# Sequence changes in a nanobody against a Bacillaceae HNH domain-containing protein

The target is an HNH domain-containing protein from Bacillaceae.

Target sequence: MLMAMLTTCSHGKLIPIGTTCDCNKQTVARIKREPSDVDKLRNTHRWKRIVQPRIIERDGCVCQRCLIKYGIITTSKLSAHHIKPASKYIELFFDESNLVCLCMTCNRQLGTKEQLDFNYEIPNEYEYKL

Starting nanobody, numbered sequentially along the chain: EVQLVESGGGLVQPGGSLRLSCAASGFTGPILAMSWVRQAPGKGLEWVATILGRGGRTDYVDSVKGRFTISRDNAKKSLYLQMNSLRAEDTAVYYCAAYERVKGGGGSAPEYRGQGTLVTVSS

Co-folded model of the target and the binder:
């Protein structure tokens, strides 16, 4: 019962249903920034306009971690998250089997871990219409 | 106008089964996901199950796994919840919810919810 029901606050953070968002109090560790080949790839037309939108569409335009781990539909602030982090596996940057659609909160919580904390499978067949 | 109409609720003994239906109409765009949520007397809303509009992926709250099955029939524009091995704690008003895709990306998907159907599990 305790953690089974979550919702997304107005800022995109996962919070227990019936609680208030504390986004103003959230502490985010400062990440040391360096110019990198990964940064260059993220700025490409291929990533921004082709691959990332395709992954979001493939995963039904919802955060897969919210859905699978928490049972919550989250549709805002979505991006393609690298399962194996691009900083260590740059050859997998565009590999669609290494990508999963996550919201910003889930993306930050997983960070640069090399595996997901939920059981994810790429969809085989795709049909939007009901 | 979007409409979601639930049906199939009723009174059933513990261990029994019910099948809920939700008829959907009026959507102008693709449906991202459909869900069942429930509200027991005097309690808040509890998410029960979700089926994605793409690929048919499903997920359930732990308390109903193995007993409930969510499904859809795209030709009939209907969502279903097969409820087996019902328990007294499953007593609730069950609501169908749908999340429509927003064109152009970004922003929140509009949520639509029906008026609910009552399930009472009583010995």
């Amino acid at each position: 019962m305790l953690m089974a029901m979550l919702t997304t606050c107005s800022h995109g953070k996962l919070i227990p249903i019936g609680t208030t968002c504390d986004c103003n109090k959230q502490t985010v560790a400062r990440i040391k920034r360096e110019p990198s080949d990964v940064d260059k790839l993220r700025n490409t037309h291929r990533w921004k306009r082709i691959v990332q939108p395709r992954i979001i569409e493939r995963d039904g335009c919802v955060c897969q971690r919210c859905l699978i781990k928490y049972g919550i539909i989250t549709t805002s602030k979505l991006s393609a998250h690298h399962i194996k982090p691009a900083s260590k596996y740059i050859e997998l940057f565009f590999d669609e089997s290494n990508l999963v659609c996550l919201c910003m909160t889930c993306n930050r919580q997983l960070g640069t871990k090399e595996q997901l904390d939920f059981n994810y499978e790429i969809p085989n067949e795709y049909e939007y219409k009901l | 106008e979007v409409q979601l109409v639930e049906s199939g609720g009723g009174l059933v003994q513990p261990g029994g089964s019910l099948r809920l239906s939700c008829a959907a109409s009026g959507f102008t765009g693709p449906i991202l996901a459909m869900s069942w949520v429930r509200q027991a007397p005097g309690k808040g809303l509890e998410w029960v199950a979700t089926i994605l509009g793409r690929g048919g992926r499903t997920d359930y709250v732990d308390s109903v796994k193995g007993r409930f099955t969510i499904s859809r029939d795209n030709a009939k524009k209907s969502l279903y919840l097969q409820m087996n091995s019902l328990r007294a704690e499953d007593t609730a008003v069950y609501y169908c919810a749908a999340y429509e895709r927003v064109k152009g990306g970004g922003g929140s998907a509009p949520e639509y919810r029906g008026q609910g159907t009552l399930v009472t599990v009583s010995s």

All structures and binding effects described here are predicted by computation, not measured in a laboratory.

## 1. M34L and Y99G

Swapping M34L in the binder's CDR1 and Y99G in its CDR3 gives a design that ranks lower than the starting sequence, which stays as the baseline. Glycine removes an aromatic ring and may loosen the loop, but neither design has a reliable placement on the target, so contacts cannot explain the result.

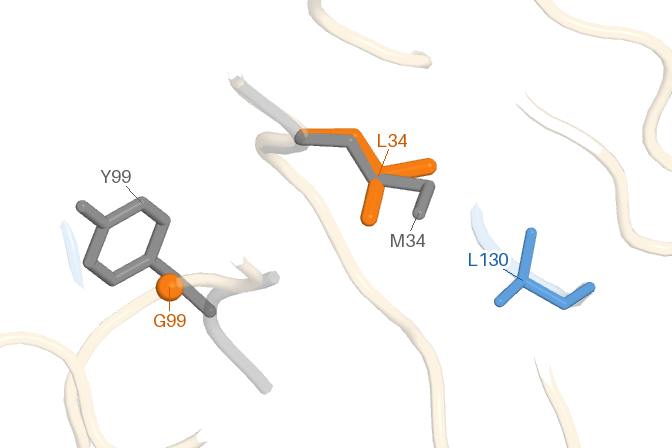
Y99G and M34L with target L130, the old binder overlaid on the new pose, showing old side chains in gray, new ones in orange and target residues in blue. Each close-up shows one of several predicted models, with close polar atoms joined by dashes; some don't hold up in repeat predictions, and the text doesn't count them.

## 2. M34A and R101L

M34A in CDR1 with R101L in CDR3 is predicted to impair binding. One swap shortens a side chain that usually faces the nanobody core, and the other removes a positive charge. The binding mode remains uncertain, and their effects cannot be separated.

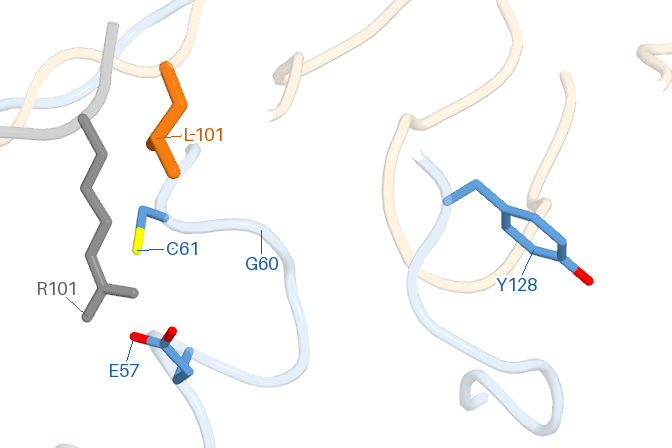
R101L with target E57, G60, C61 and Y128.

## 3. G107N

The CDR3 swap G107N scores about level with the baseline and is not retained. Asparagine adds an amide that can donate and accept hydrogen bonds, yet alone it does not settle the binder on a site.

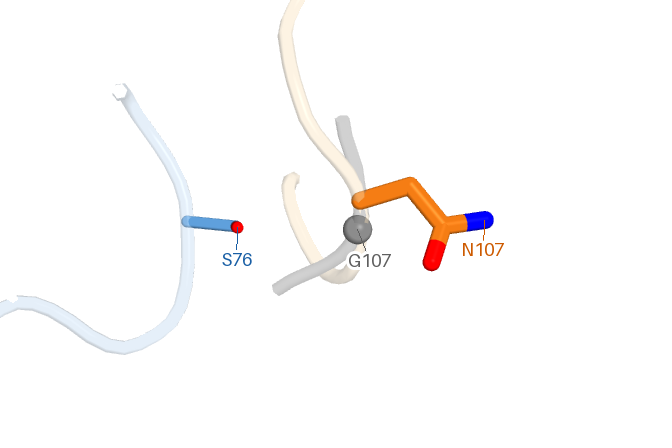
G107N with target S76, the old binder overlaid on the new pose.

## 4. S35Q and T50L

With S35Q in CDR1 and T50L in CDR2, predicted affinity is lower. Both replace small hydroxyl-bearing residues with larger ones, but the complex is too poorly defined to show whether crowding is responsible.

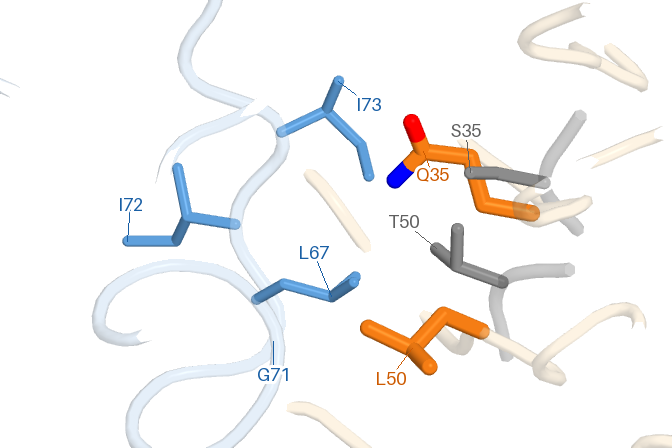
T50L and S35Q with target L67, G71, I72 and I73.

## 5. L32F and G107A

L32F in CDR1 and G107A in CDR3 are together expected to reduce affinity. Phenylalanine adds bulk and alanine restricts the backbone, though no dependable contacts link either change to the loss.

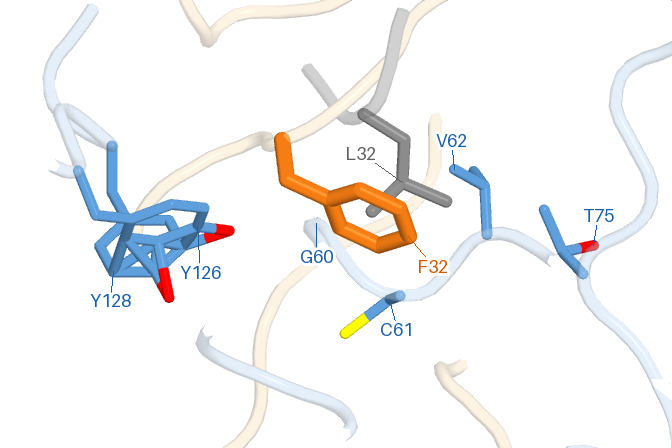
L32F with target G60, C61, V62, T75, Y126 and Y128.

## 6. T50V and R101F

The pairing of T50V in CDR2 with R101F in CDR3 scores below the baseline. Both positions become more hydrophobic, which still leaves the binder's orientation unresolved.

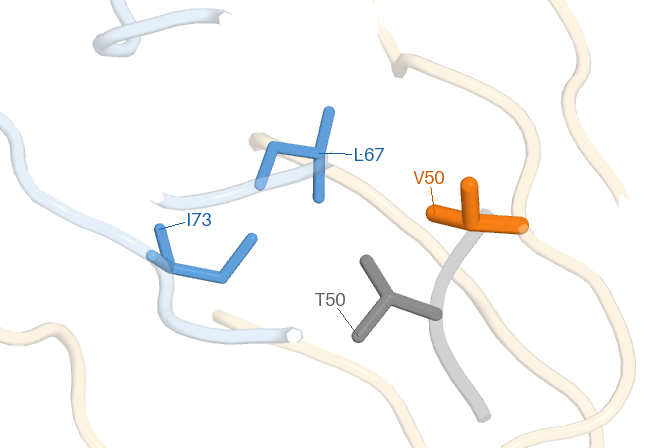
T50V with target L67 and I73.

## 7. G55S

G55S in CDR2 ranks lower. Glycine may allow a turn that serine adopts less readily, an inference from backbone chemistry, since the interface is still uncertain.

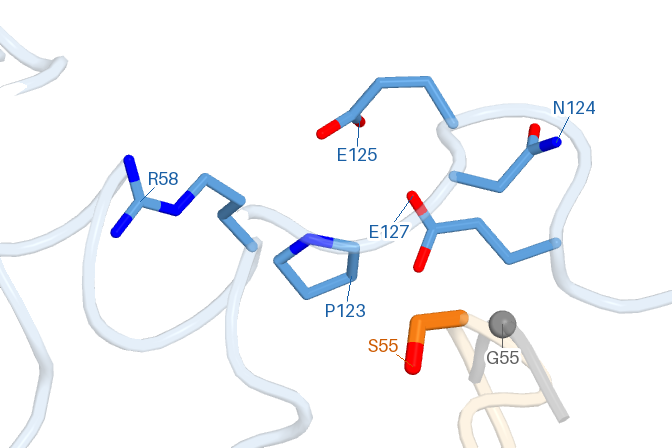
G55S with target R58, P123, N124, E125 and E127.

## 8. G53L and Y99R

For G53L in CDR2 combined with Y99R in CDR3, predicted affinity is lower. The swaps add bulk to one loop and charge to the other, without yielding a credible arrangement from which to read a cause.

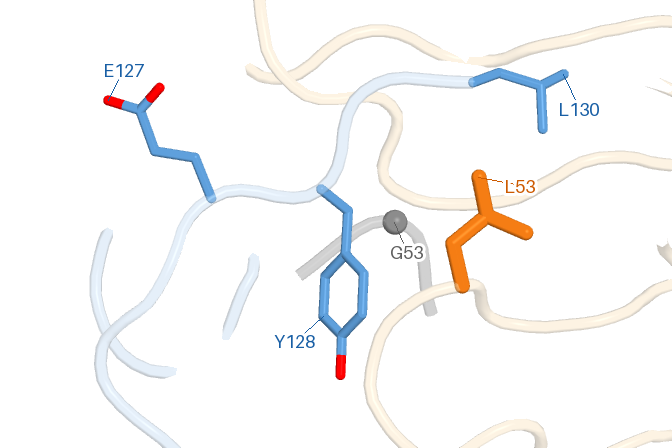
G53L with target E127, Y128 and L130.

## 9. L52I and Y99F

L52I in CDR2 with Y99F in CDR3 is predicted to impair binding, so the starting sequence remains the baseline. These conservative swaps move a side-chain branch and delete a hydroxyl. Again, no reliable contacts account for the outcome.

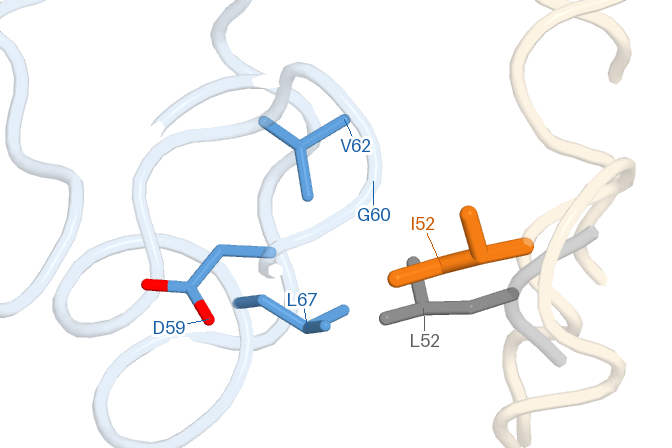
L52I with target D59, G60, V62 and L67.

## 10. L52I and G107N

L52I in CDR2 with G107N in CDR3 ranks higher and becomes the baseline. For the first time, the binder takes a well-defined position. Its I52 rests against target D59 and P123. Its N107 forms main-chain hydrogen bonds with target K77 and L78, while the asparagine side chain lies against L78 and bonds to that residue's backbone.

G107N alone is neutral in trial 3, so adding isoleucine makes the difference here. Yet L52I brings no gain alongside Y99F in trial 9. The two loops plausibly support each other, with CDR2 packing at one patch while CDR3 pairs with the target backbone at another.

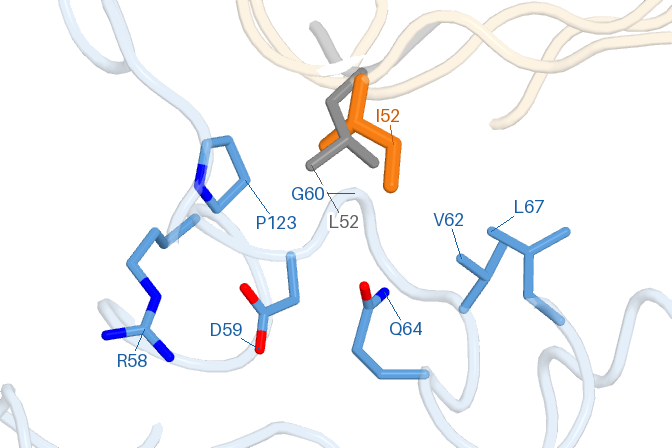
L52I with target D59, G60, Q64 and P123, the old binder overlaid on the new pose.

## 11. A33S and Y99F

Adding A33S in CDR1 and Y99F in CDR3 is expected to enhance affinity, and both enter the baseline. Binder A33 simply touches target G60, whereas serine keeps that contact and adds a hydrogen bond to its backbone. Having no side chain, the glycine leaves its main chain accessible to a short polar partner.

Binder F99 retains the tyrosine's contacts with target I73 and T75 and also reaches V62, a largely nonpolar setting that may suit a ring without a hydroxyl. Elsewhere, binder R57 loses its hydrogen bond to the backbone of target E121. Either swap, or both, could supply the net gain.

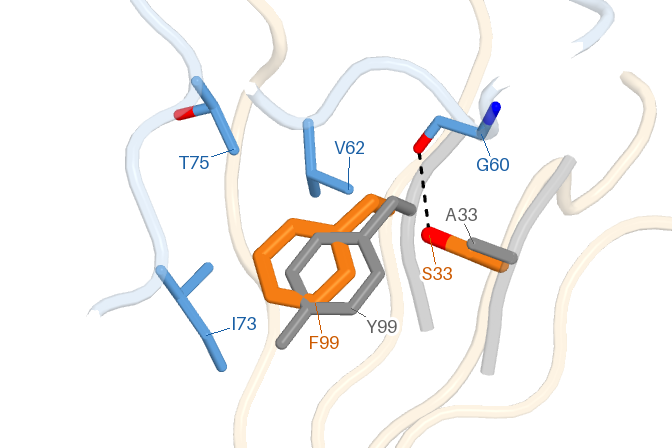
Y99F and A33S with target G60, V62, I73 and T75.

## 12. G53L and N107G

G53L in CDR2 with the CDR3 reversion N107G scores below the baseline. Binder G53 only grazes target Y128 and L130, and leucine finds no lasting contact in its place. At binder position 107, the main-chain bonds to target K77 and L78 give way to faint contacts with those residues and T75. Neighboring binder S108 also loses its bond to the K77 backbone.

Glycine can make the same main-chain bonds in principle, so their loss suggests that asparagine helps hold the loop in shape. G53L may share the blame, as it also appears in the lower-ranked design of trial 8.

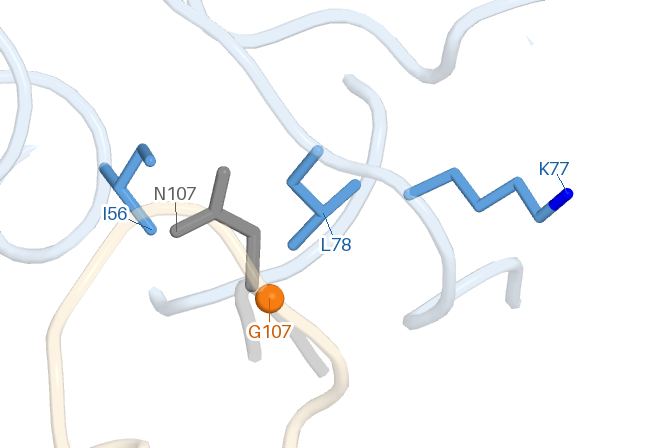
N107G with target I56, K77 and L78.

## 13. S33A and I52L

The reversions S33A in CDR1 and I52L in CDR2 rank far lower. In the baseline, binder S33 bonds to target G60 and binder I52 contacts target D59. Without them the complex is no longer well defined, although F99 and N107 remain. This suggests that the D59–G60 stretch anchors the binder, without revealing which swap matters more.

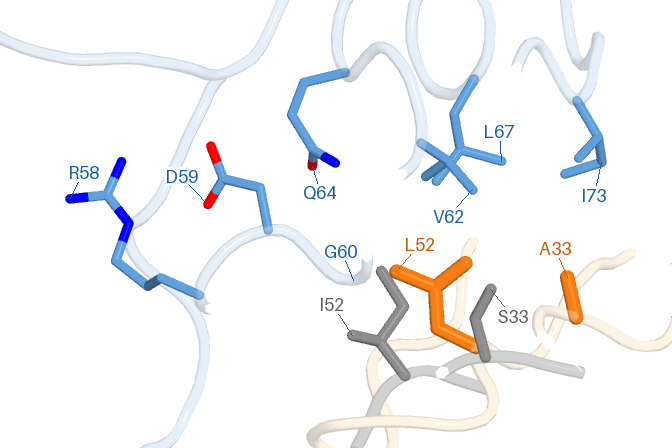
I52L and S33A with target D59, G60, V62 and L67.

## 14. L32A

L32A in CDR1 is predicted to improve binding and is carried into the baseline. Leucine touches target E57, G60, C61 and L130, while alanine keeps only G60 and C61. In CDR2, binder I52 gains contact with target G60, and binder R57 recovers its bond to the backbone of target E121 while leaving target Y120.

A smaller residue may therefore let the neighboring loop seat better, at the cost of some contacts of its own. The lower rank of the L32F-containing design in trial 5 is consistent with this reading.

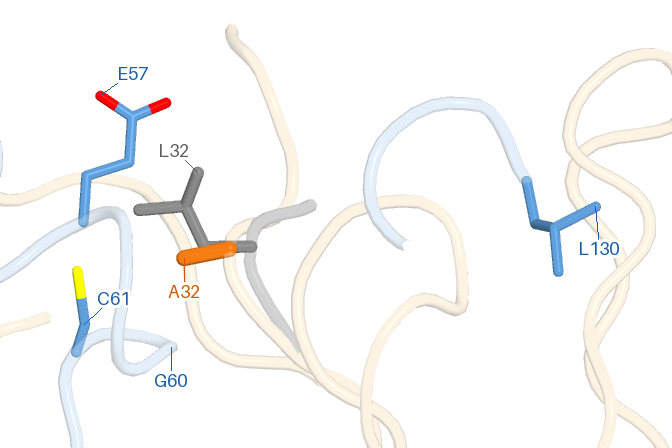
L32A with target E57, G60, C61 and L130.

## 15. G55E and R101M

With G55E in CDR2 and R101M in CDR3, predicted affinity is far lower. Binder E55 reaches target P123, where glycine has no stable partner, and binder M101 adds target C61 to the arginine's contact with target E57. However, the binder shifts, and its R57 loses the bond to target E121.

Both swaps make the binder more negative, which may be unfavorable at a site containing several acidic residues. Losing glycine may also strain CDR2, as proposed for G55S. The trial cannot distinguish these causes, but it shows that added contacts need not mean better predicted binding.

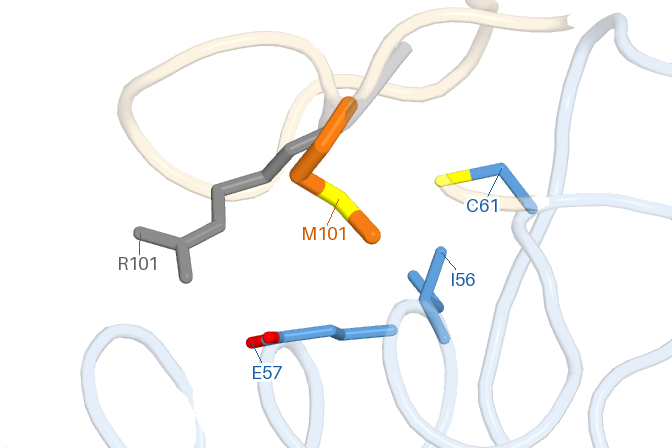
R101M with target I56, E57 and C61.

## 16. S33K

S33K in CDR1 is expected to reduce affinity sharply. Serine sits against target G60 and bonds to its backbone, whereas the lysine variant has no reliable placement. A long, charged side chain probably cannot fit where the two chains approach so closely.

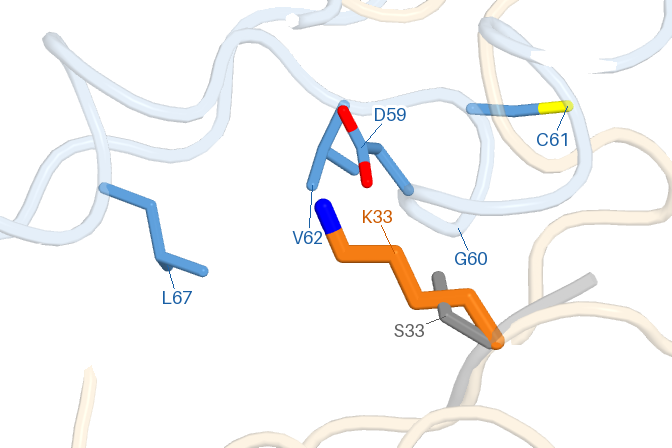
S33K with target D59, G60, C61, V62 and L67, the variant overlaid on the earlier design's pose.

## 17. S33F and G56F

S33F in CDR1 with G56F in CDR2 scores far below the baseline. The hydroxyl that bonds to target G60 is gone, and the binding mode becomes uncertain. Crowding at position 33 would agree with the lysine result, although replacing binder G56, which has no persistent target contact, could separately disturb CDR2.

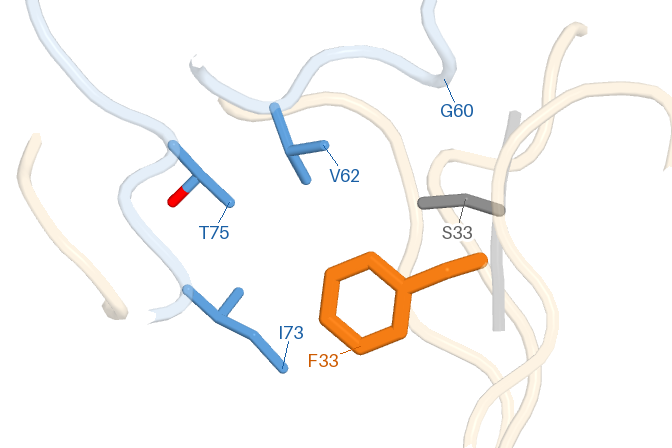
S33F with target G60, V62, I73 and T75.

## The final design and what the predictions favor

The best design comes from trial 14. It carries L32A, A33S, L52I, Y99F and G107N, ranks far higher than the starting nanobody and has a confidently predicted interface.

Final sequence: EVQLVESGGGLVQPGGSLRLSCAASGFTGPIASMSWVRQAPGKGLEWVATIIGRGGRTDYVDSVKGRFTISRDNAKKSLYLQMNSLRAEDTAVYYCAAFERVKGGGNSAPEYRGQGTLVTVSS

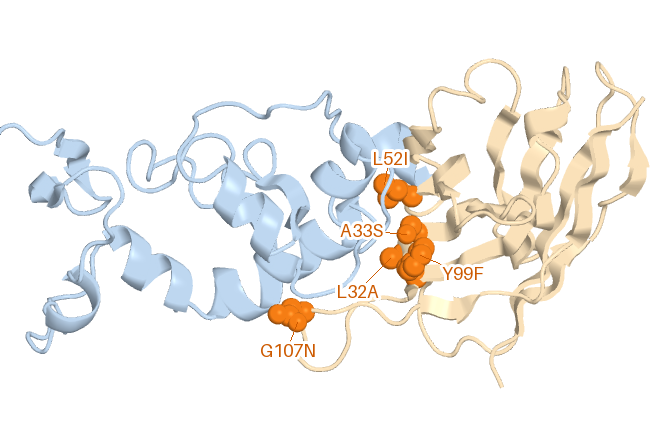
The final complex, with the target in pale blue, the binder in pale orange and side chains that differ from the start as orange spheres.

The predictions favor a binder that approaches the target's backbone closely. Against target G60 and C61, this means small CDR1 residues: alanine at 32, and serine at 33 to bond with G60. In CDR2, β-branched isoleucine at 52 fits against target D59 and G60, while the long, polar R57 bonds to target Q64 and the E121 backbone. In CDR3, N107, S108 and A109 hydrogen-bond to the main chain of target T75, K77 and L78.

Nonpolar packing completes the modelled interface. The ring of binder F99 covers target V62, I73 and T75, framework W47 meets target L67, G71 and I73, and binder T50 also touches L67. Binder positions 47, 57, 108 and 109 are never varied, so their roles rest on contacts alone.

The predictions most clearly disfavor a large residue at binder position 33, and they also argue against bulk at 32 and against replacing G55. More tentatively, because the evidence comes from paired swaps, they favor keeping binder M34, T50 and G53, retaining R101 beside target E57, and avoiding a return to glycine at 107.